# An antibody Fv against the dynein gamma chain protein

An aspartate partway along a helix sets the character of this site: more acidic residues lie around it, with a lysine and an arginine close by. The target is the dynein gamma chain protein, listed as bacterial and possibly one domain of a longer chain. The binder is an antibody Fv, a paired heavy and light variable domain. Structures and binding outcomes alike are computed here, not measured in a laboratory, and whether any design really binds is unknown.

Target: MCTNGINTGQFEQMIDQIDDHIKLERRWAHTLAHNASDAGFETVGEKLHQVQALLDEVRATLDDAKDALEDDAQNASGVTVSLV

Starting design: VH: DVQLQESGPSLVKPSQTLSLTCSVTGDPISVRSWSWIRKFPGNRLEYMGYVRTSGSTKYNPSLKSRISITRDTSKNQYYLDLNSVTTEDTATYYCANKRLTYWGQGTLVTVSA VL: DIVLTQSPATLSVTPGNSVSLSCRASQSIGDYLHWYQQKSHESPRLLIKYASLLHSGIPSRFRGRGRGTRFRLSINSVETEDFGMYFCQQTYQKPPTFGGGTKLEIK

A model of the two together, with the target as the first chain:
Amino acid sequence: MCTNGINTGQFEQMIDQIDDHIKLERRWAHTLAHNASDAGFETVGEKLHQVQALLDEVRATLDDAKDALEDDAQNASGVTVSLV
Amino acid sequence: DVQLQESGPSLVKPSQTLSLTCSVTGDPISVRSWSWIRKFPGNRLEYMGYVRTSGSTKYNPSLKSRISITRDTSKNQYYLDLNSVTTEDTATYYCANKRLTYWGQGTLVTVSA
Amino acid sequence: DIVLTQSPATLSVTPGNSVSLSCRASQSIGDYLHWYQQKSHESPRLLIKYASLLHSGIPSRFRGRGRGTRFRLSINSVETEDFGMYFCQQTYQKPPTFGGGTKLEIK
Repeated sequence: MCTNGINTGQFEQMIDQIDDHIKLERRWAHTLAHNASDAGFETVGEKLHQVQALLDEVRATLDDAKDALEDDAQNASGVTVSLV
Repeated sequence: DVQLQESGPSLVKPSQTLSLTCSVTGDPISVRSWSWIRKFPGNRLEYMGYVRTSGSTKYNPSLKSRISITRDTSKNQYYLDLNSVTTEDTATYYCANKRLTYWGQGTLVTVSA
Repeated sequence: DIVLTQSPATLSVTPGNSVSLSCRASQSIGDYLHWYQQKSHESPRLLIKYASLLHSGIPSRFRGRGRGTRFRLSINSVETEDFGMYFCQQTYQKPPTFGGGTKLEIK
């Protein structure tokens, strides 16, 4: 049966688009943290590394959402869930 | 952008532990789930298992008692340990993300006396 | 485990012609079927996810179809870089399993 309200592949692609944007922001935060440290702005550099770490947590959560998407789509269709 | 590279011995003796390293660049390993796959002679592929962003693991039941997947986020590496190998474990081993959109180059491991 | 049977084992084709590769599942797997290409001395490359969704960067001459137990990968106007192995994979039931592969070779 087609699950027209939830297309797993398309939903996964949309989550990947969010992740791509967060990856770019993470790179920018990393570069700015180094620039701040090089300029002697030690506390600013430290806070920007904390931003970098928070963005990594966002990305890990997006990855978990993709895992949940596969399980949720199978459960909504009534399919059997197994290991791996 | 994301790149994976396997490293480790190419020859392992029966009954020993096969240990491989996957080095990842382009992403912190903490942001994705990562897997090991192997390809036997004769083109048979096997999904061995994976480690999640949380550090928890899932393994193919056929390997459950012999396989361990671990990681070191500070080195941006994750690892395969396969215990008690036999000649039937001879294969090309690949690291990849869980969803298999990024693959390493693959490394041939031969199990021979 | 779900068994995927790929046919034919080898398919010879002249570049410019079109081909179709088959993957049959031992039980219904919905559209949880993915296709990979592996050329000589390379790692596998994802082509198609969920039976019909073309992966980013894959040429549009690749098309996937199917649902349930029968799936096909079509390559319109085969190019010389398309020769190699093709594998299907299911993720409906754990563990994920792969088909035995189809070798696409020059005629």

The aspartate is Asp63. In the starting design H:Arg99 forms a salt bridge with it and with Asp67, H:Ser33 hydrogen-bonds to it, and H:Lys98 also pairs with Asp67. The light chain reaches Glu12 through L:Lys49 and Gln74 through L:Tyr32. Residues marked H: or L: belong to the binder's heavy or light chain; unmarked ones belong to the target. Numbering runs sequentially along each chain, not by an antibody scheme. Each mutant alters the reference, the best design so far, and replaces it only if predicted to do better.

1. Q: True or false: H:P28F/H:S30R/L:Y32F/L:Y92V would cost the binder some of its binding to the target.
A: False; the mutant is predicted to gain binding, and it becomes the reference. In the first heavy-chain loop, H:Pro28 makes only slight contacts, while H:Phe28 lies against Arg26; H:Ser30 just meets Ala60, while H:Arg30 forms a salt bridge with Asp56. In the first light-chain loop, L:Phe32 keeps the contact with Gln74 and adds Glu70 and Ala73. In the third, L:Val92 keeps Val79 but loses the backbone hydrogen bond to Gln74, which L:Thr91 now makes. Wider contact and a new charge pair plausibly help, but no single replacement can be credited.

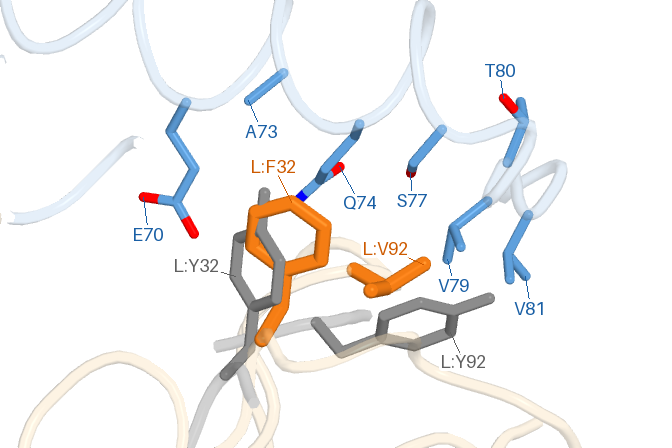
L:Y32F/L:Y92V near Glu70, Ala73, Gln74 and Val79, with old side chains gray, new ones orange and target residues blue. Dashes in these pictures mark polar contacts in a single prediction; only those that persist from model to model count as bonds in the text.

2. Q: Would L:K49H disrupt binding to the target?
A: Yes, binding is predicted to be plainly weaker, and the reference stays. L:Lys49 is a framework residue that forms a salt bridge with Glu12. L:His49 loses that bridge and merely grazes Gln13. The likely reason is charge: histidine is shorter than lysine and mostly neutral at ordinary pH, so it is a poor partner for a glutamate.

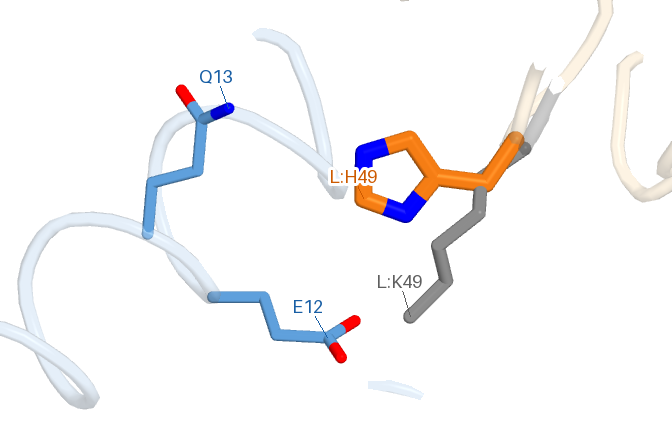
L:K49H, with Glu12 and Gln13 of the target.

3. Q: How does the H:R32P mutant stack up against the reference on binding?
A: Far behind it, by prediction, so the reference is kept. H:Arg32 sits in the first heavy-chain loop, near Arg59 and Lys66, which carry the same charge. Those contacts alone would not predict such a loss, and the mutant's placement is too uncertain to show what H:Pro32 does. One inference is that this spot needs a long, positively charged side chain, which proline lacks.

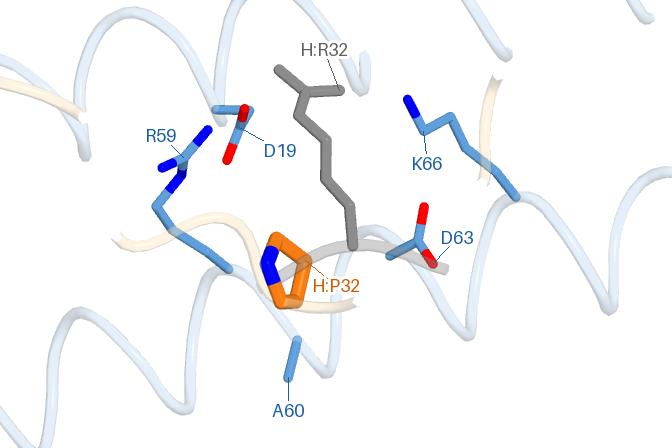
H:R32P, with Asp19, Arg59, Asp63 and Lys66 among the target residues.

4. Q: For my report I need a short answer, if you would be so kind: what is the expected effect of H:D27E/L:F32L on binding?
A: Expected to diminish binding, plainly; the reference does not change. H:Asp27 bridges Lys23 and Arg59, whereas H:Glu27 keeps only Arg59 and comes near Asp19, a like charge. L:Leu32 touches Glu70 and Gln74 lightly and no longer reaches Ala73. L:Thr91 also loses its hydrogen bond to Gln74, while H:Arg32 gains salt bridges with Asp19 and Asp63. Leucine's smaller, non-aromatic side chain may cover too little, though this pair does not separate the two replacements.

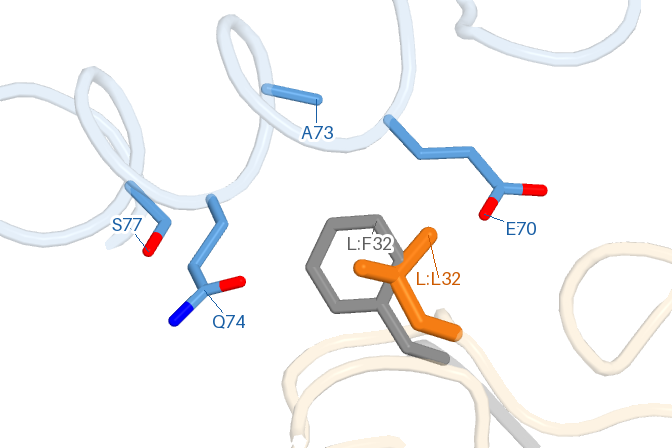
L:F32L, with Glu70, Ala73, Gln74 and Ser77 of the target.

5. Q: Is binding to the target preserved in the H:V31I/H:T53V/H:R99Y/L:Q27H mutant?
A: No, it is predicted to be much reduced, and the reference holds. H:Ile31 keeps Asp56 and Arg59 and adds Ala60. In the second heavy-chain loop, H:Val53 still touches Asp63 but loses threonine's hydrogen bond to Asp64. In the third, H:Tyr99 touches Lys66 and hydrogen-bonds to the backbone of Asp63 and Asp67, but H:Arg99's salt bridges with both are gone. L:Gln27 meets Val81 only slightly, and L:His27 has no lasting contact. Losing a positive charge opposite two aspartates is a plausible contributor, but the four replacements are not separated.

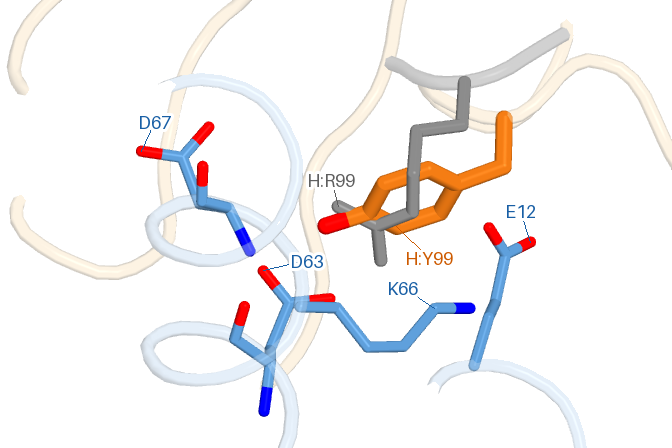
H:R99Y, with Glu12, Asp63, Lys66 and Asp67 of the target.

6. Q: True or false: H:R32Y/H:K98Y would cost the binder some of its binding to the target.
A: True; binding is predicted to be lost by a wide margin, leaving the reference in place. H:Lys98, in the third heavy-chain loop, lies against Asp67 and forms a salt bridge with it; H:Arg32 sits near Arg59 and Lys66. No dependable placement emerges for the mutant, so the tyrosines' contacts cannot be read. Both replacements remove positive charge from an acidic site, which probably hurts, but their shares are unknown.

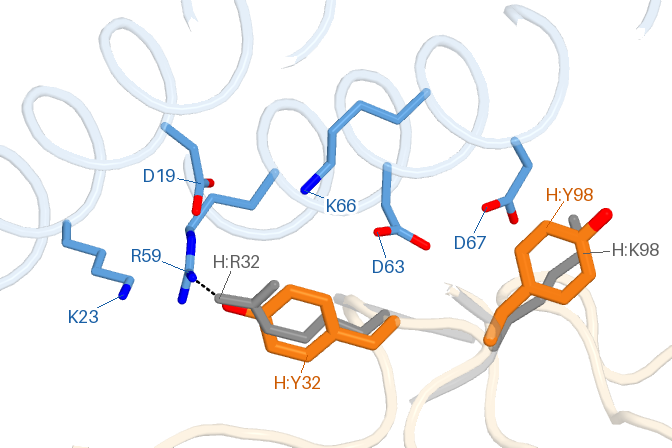
H:R32Y/H:K98Y, with Asp19, Asp63, Lys66 and Asp67 among the target residues.

7. Q: Would H:I29V disrupt binding to the target?
A: No, it is predicted to enhance binding, and this mutant is the new reference. Neither H:Ile29 nor the slightly smaller H:Val29 has a lasting contact with the target. Elsewhere in the same loop, H:Arg32 gains a salt bridge with Asp19, while H:Asp27 gives up Lys23 and keeps Arg59. An indirect effect through the loop is possible, but the contacts do not settle it.

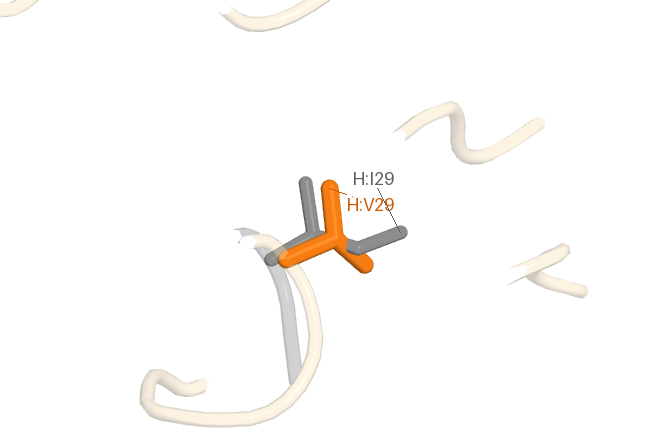
H:I29V, with no target residue close enough to be drawn.

8. Q: How does the H:R32L/H:K98Y mutant stack up against the reference on binding?
A: Far behind it in predicted binding; the reference is unchanged. H:Arg32 now bridges Asp19 and rests against Asp63, and H:Leu32 keeps only the Asp63 contact. H:Tyr98 grazes Asp67 without lysine's salt bridge. H:Arg99 also loses its bridge with Asp63, although L:Tyr50 gains a hydrogen bond to Glu70. The likely reason is that two neutral side chains cannot replace two positive ones here, though the pair leaves their shares open.

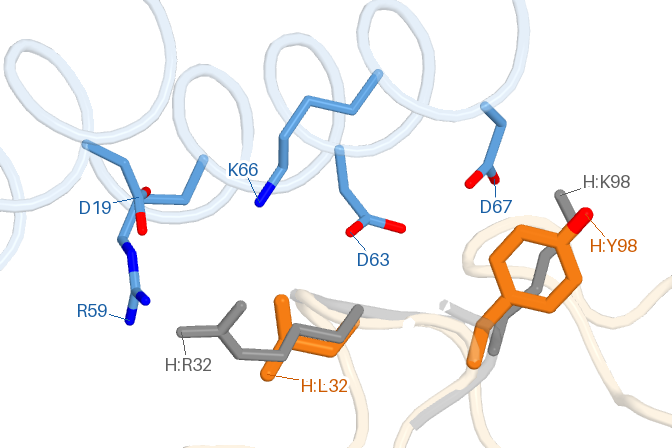
H:R32L/H:K98Y, with Asp19, Asp63, Lys66 and Asp67 among the target residues.

9. Q: For my report I need a short answer, if you would be so kind: what is the expected effect of H:S33K/L:F32I on binding?
A: Expected to diminish binding greatly, so the reference stands. H:Lys33 keeps serine's backbone hydrogen bond to Asp63 and adds salt bridges with Asp63, Asp64 and Asp67. Yet H:Thr53 loses its contacts with Asp63 and Asp64, and H:Arg99 trades Asp63 for Glu12 and Glu70. L:Ile32 keeps Glu70 and Gln74 but drops Ala73 and Val79. The bulkier lysine may crowd its neighbors, but the contacts do not fully explain so large a loss, nor divide it between the two.

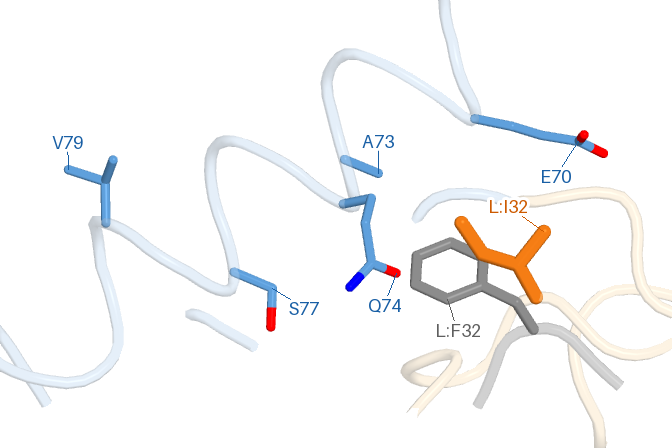
L:F32I, with Glu70, Ala73, Gln74 and Val79 among the target residues.

10. Q: Is binding to the target preserved in the H:F28Q/H:V31D/L:S28I/L:K49H mutant?
A: No, a large reduction is predicted, and the reference remains. H:Phe28 lies against Arg26, H:Val31 rests on Asp56 and Arg59, and L:Lys49 bridges Glu12; L:Ser28 only skims Val79. The model cannot place the mutant reliably, so the new contacts are unknown. L:K49H alone already weakens predicted binding, so it probably contributes, but the rest of the loss cannot be assigned.

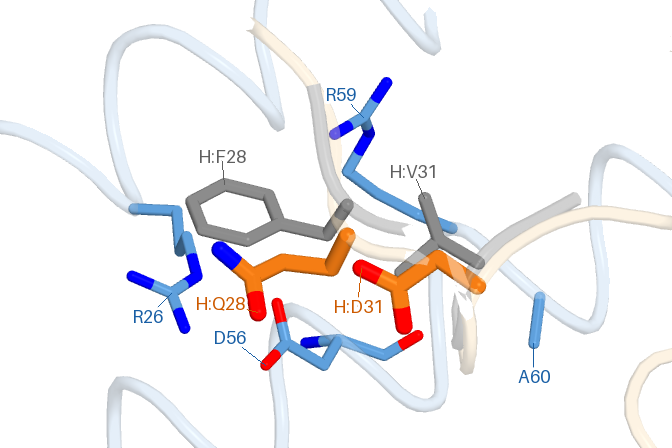
H:V31D/H:F28Q laid onto the earlier design's pose, with Arg26, Asp56, Arg59 and Ala60.

11. Q: True or false: L:T91S would cost the binder some of its binding to the target.
A: False; binding is predicted to be retained at about the same level, and the reference is not replaced. L:Thr91, in the third light-chain loop, hydrogen-bonds to Glu70 and, through its backbone, to Gln74. L:Ser91 does both. Serine keeps the hydroxyl group and loses only a methyl, which probably explains the small effect.

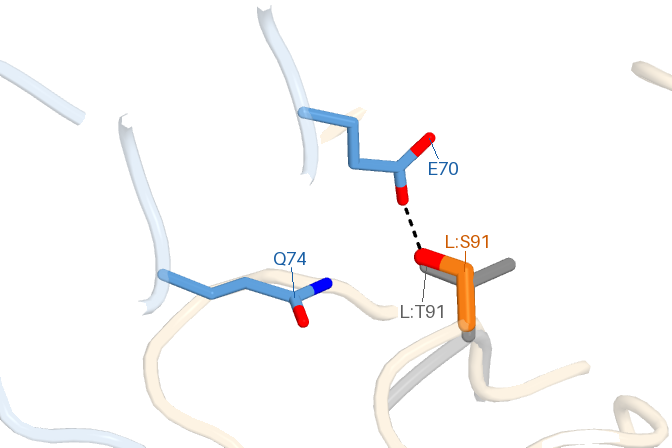
L:T91S, with Glu70 and Gln74 of the target.

12. Q: Would H:R99E/L:L53N disrupt binding to the target?
A: Yes, binding is predicted to be severely disrupted, and the reference survives. H:Arg99 bridges Asp63 and Asp67 and lies along Lys66; L:Leu53, in the second light-chain loop, touches Gly9. The mutant has no trustworthy placement. H:Glu99 would turn a negative charge toward an acidic patch, so repulsion is a reasonable inference, though the part played by L:Asn53 is unknown.

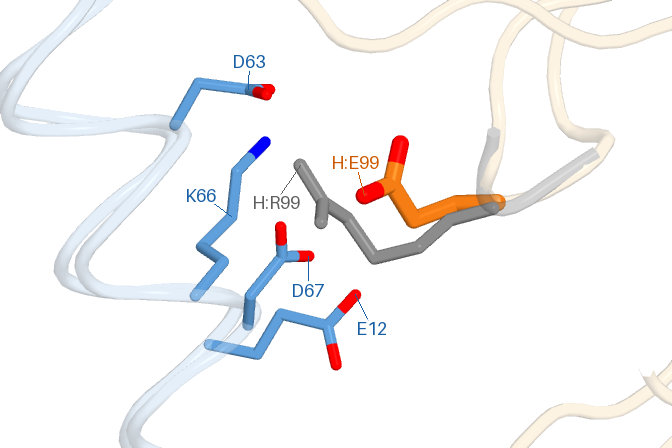
H:R99E laid onto the earlier design's pose, with Glu12, Asp63, Lys66 and Asp67.

13. Q: How does the L:F32M/L:Y50F mutant stack up against the reference on binding?
A: Far behind it, according to the prediction; the reference carries on. L:Met32 keeps Ala73 but loses Glu70, Gln74 and Val79. L:Tyr50, in the second light-chain loop, touches Gly5, Thr8 and Gly9 and hydrogen-bonds to Glu12; L:Phe50 keeps Thr8 and gains Glu70, without the hydrogen bond. Phenylalanine has no hydroxyl, which likely accounts for that missing bond, but the overall loss belongs to the pair.

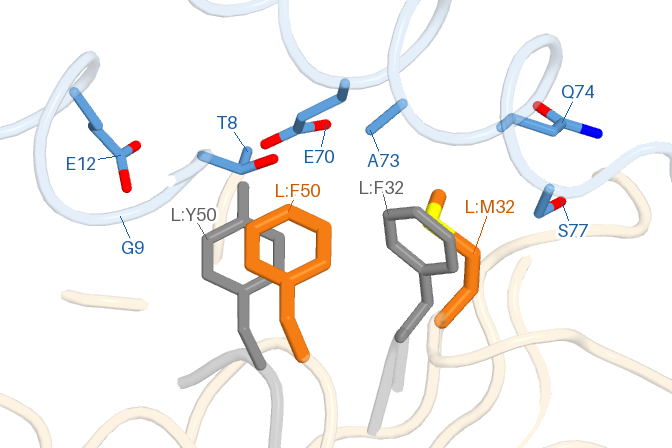
L:F32M/L:Y50F, with Thr8, Glu12, Glu70, Ala73 and Gln74 among the target residues.

14. Q: For my report I need a short answer, if you would be so kind: what is the expected effect of H:D27W/H:T53E/L:V92M/L:Q93L on binding?
A: Expected to diminish binding sharply, with the reference retained. H:Asp27 bridges Arg59, H:Thr53 touches Ala60 and Asp63 and hydrogen-bonds to Asp64, L:Val92 lies on Val79 and Val81, and L:Gln93 slightly meets Ser82. What replaces these contacts is unclear, because the predicted placement is unreliable. H:Glu53 would bring negative charge toward two aspartates, a plausible problem, but none of the four can be blamed alone.

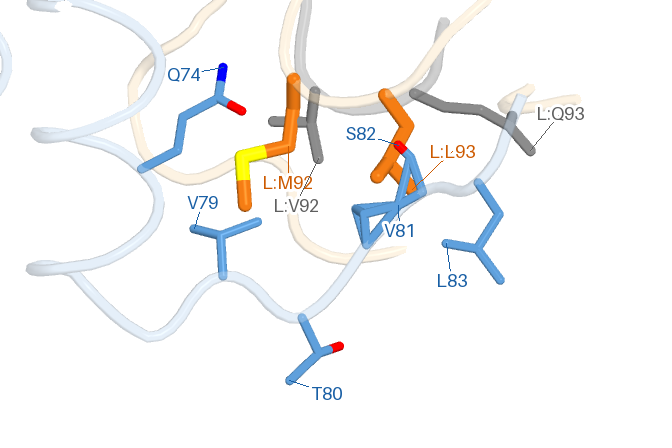
L:V92M/L:Q93L laid onto the earlier design's pose, with Val79, Val81, Ser82 and Leu83 among the target residues.

15. Q: Is binding to the target preserved in the H:K98D/L:Y50F mutant?
A: No, it is predicted to fall steeply, and the reference stays as it was. H:Lys98 bridges Asp67, while L:Tyr50 hydrogen-bonds to Glu12 and touches Gly5, Thr8 and Gly9. The new contacts cannot be judged from so doubtful a placement. H:Asp98 would set like charge against Asp67, probably unfavorable, but L:Y50F comes with it and may share the loss.

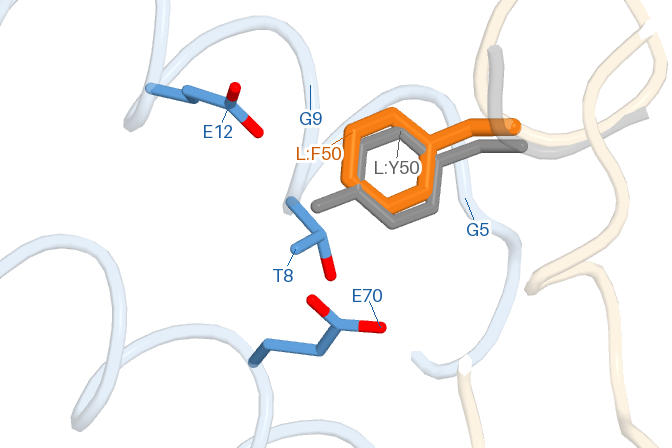
L:Y50F laid onto the earlier design's pose, with Gly5, Thr8, Gly9, Glu12 and Glu70.

16. Q: True or false: L:D31E/L:L53T would cost the binder some of its binding to the target.
A: False; it is predicted to gain binding and becomes the reference. In the first light-chain loop, L:Asp31 touches Asn4 and hydrogen-bonds to the backbone of Gly5; L:Glu31 rests on Met1 instead. L:Thr53 keeps leucine's contact with Gly9. Nearby, H:Arg99 exchanges its bridge with Asp63 for bridges with Glu12 and Glu70, and is no longer held close to the like charge of Lys66. That exchange may help, but neither replacement can be singled out.

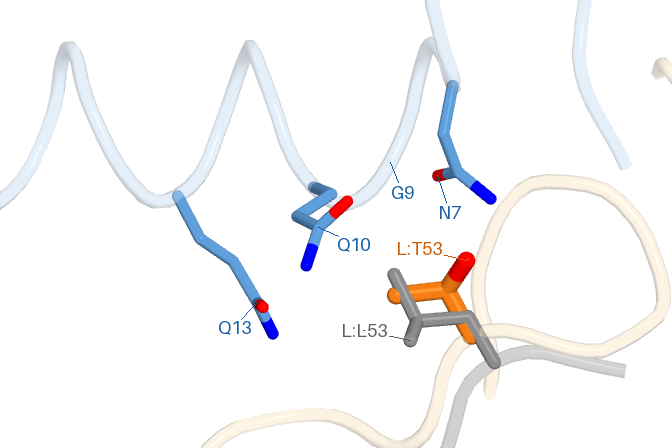
L:L53T, with Asn7, Gly9, Gln10 and Gln13 of the target.

17. Q: Would L:F32L disrupt binding to the target?
A: Yes, a plain loss of binding is predicted, and the reference keeps its place. L:Phe32 lies across Glu70, Ala73, Gln74 and Val79; L:Leu32 holds only Glu70 and Gln74. L:Thr91 loses its backbone hydrogen bond to Gln74, and H:Arg99 swaps Glu12 and Glu70 for Asp63. With this replacement made alone, the likely reason is that leucine, smaller and without an aromatic ring, covers less of the helix.

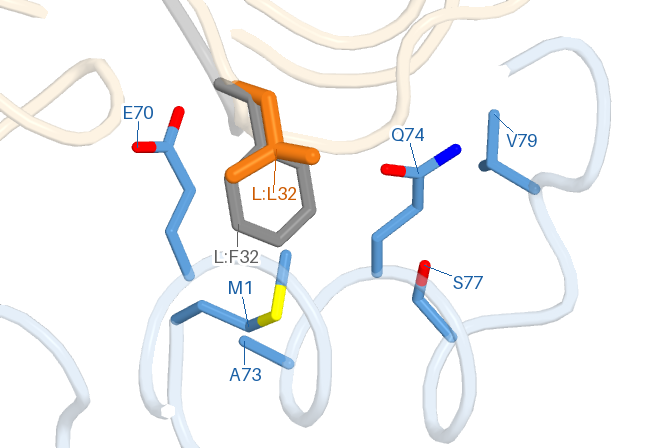
L:F32L, with Met1, Glu70, Ala73, Gln74 and Val79 among the target residues.

18. Q: How does the H:G26N/H:R30K/H:R99Y/L:F32L mutant stack up against the reference on binding?
A: Far behind it in the predictions; the reference is not displaced. The binder shifts on the target. H:Asn26 lacks glycine's backbone hydrogen bond to Lys23, H:Lys30 lacks arginine's bridge with Glu57, and L:Leu32 has no lasting contact. H:Tyr99 exchanges bridges with Glu12, Asp67 and Glu70 for a hydrogen bond to Asp71. New bridges to Asp67 from H:Arg52 and L:Lys94 do not compensate. L:F32L alone weakens predicted binding, so it probably contributes; the other shares are unresolved.

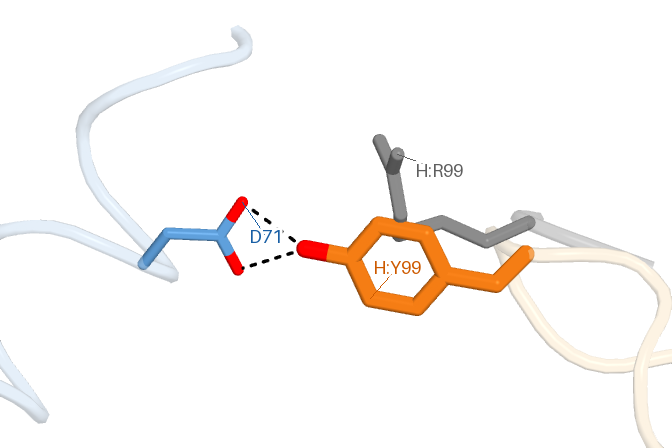
H:R99Y, with the old binder laid onto the new pose and Asp71 of the target.

The overall best is the mutant of paragraph 16, which carries H:P28F/H:I29V/H:S30R/L:D31E/L:Y32F/L:L53T/L:Y92V and is predicted to bind far better than the starting design.

Final design: VH: DVQLQESGPSLVKPSQTLSLTCSVTGDFVRVRSWSWIRKFPGNRLEYMGYVRTSGSTKYNPSLKSRISITRDTSKNQYYLDLNSVTTEDTATYYCANKRLTYWGQGTLVTVSA VL: DIVLTQSPATLSVTPGNSVSLSCRASQSIGEFLHWYQQKSHESPRLLIKYASTLHSGIPSRFRGRGRGTRFRLSINSVETEDFGMYFCQQTVQKPPTFGGGTKLEIK

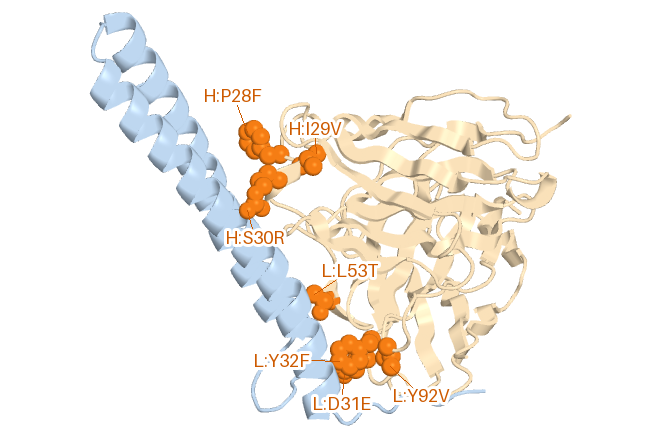
The whole final complex, target pale blue and binder pale orange, with side chains that differ from the start as orange spheres.

What does this target want from a binder? The predictions favor positive charge facing its acidic helices. H:Arg32 pairs with Asp19, H:Lys98 with Asp67, and H:Arg99 with Glu12, Asp67 and Glu70. Every replacement tried at these three positions comes with a large predicted loss, though only H:R32P is tested alone. L:Lys49 suits Glu12, and histidine alone is weaker there.

At L:32 the predictions favor phenylalanine, broad and aromatic, against Ala73, Gln74 and Val79. Leucine alone is weaker; isoleucine and methionine appear only in losing combinations. L:Tyr50 offers both a ring and a hydroxyl near Glu12, and losing that hydroxyl is suspect but never isolated. L:91 accepts threonine or serine about equally, consistent with a need for a small hydroxyl side chain.

Around the edge, H:Phe28 on Arg26, H:Arg30 with Glu57 and H:Asp27 with Arg59 all fit the favored interface, but the evidence for each comes from combinations. So does that for H:Thr53, which hydrogen-bonds to Asp64, and for L:Thr53 beside Gly9. H:Val29 helps without touching the target, a reminder that contacts do not explain everything.

The predictions advise against putting negative charge opposite Asp63 and Asp67, trading the key arginines and lysines for neutral side chains, or shrinking the ring at L:32. Nor is extra charge a sure gain: H:Lys33 adds salt bridges, yet its mutant, which also changes L:32, is predicted to bind far less well.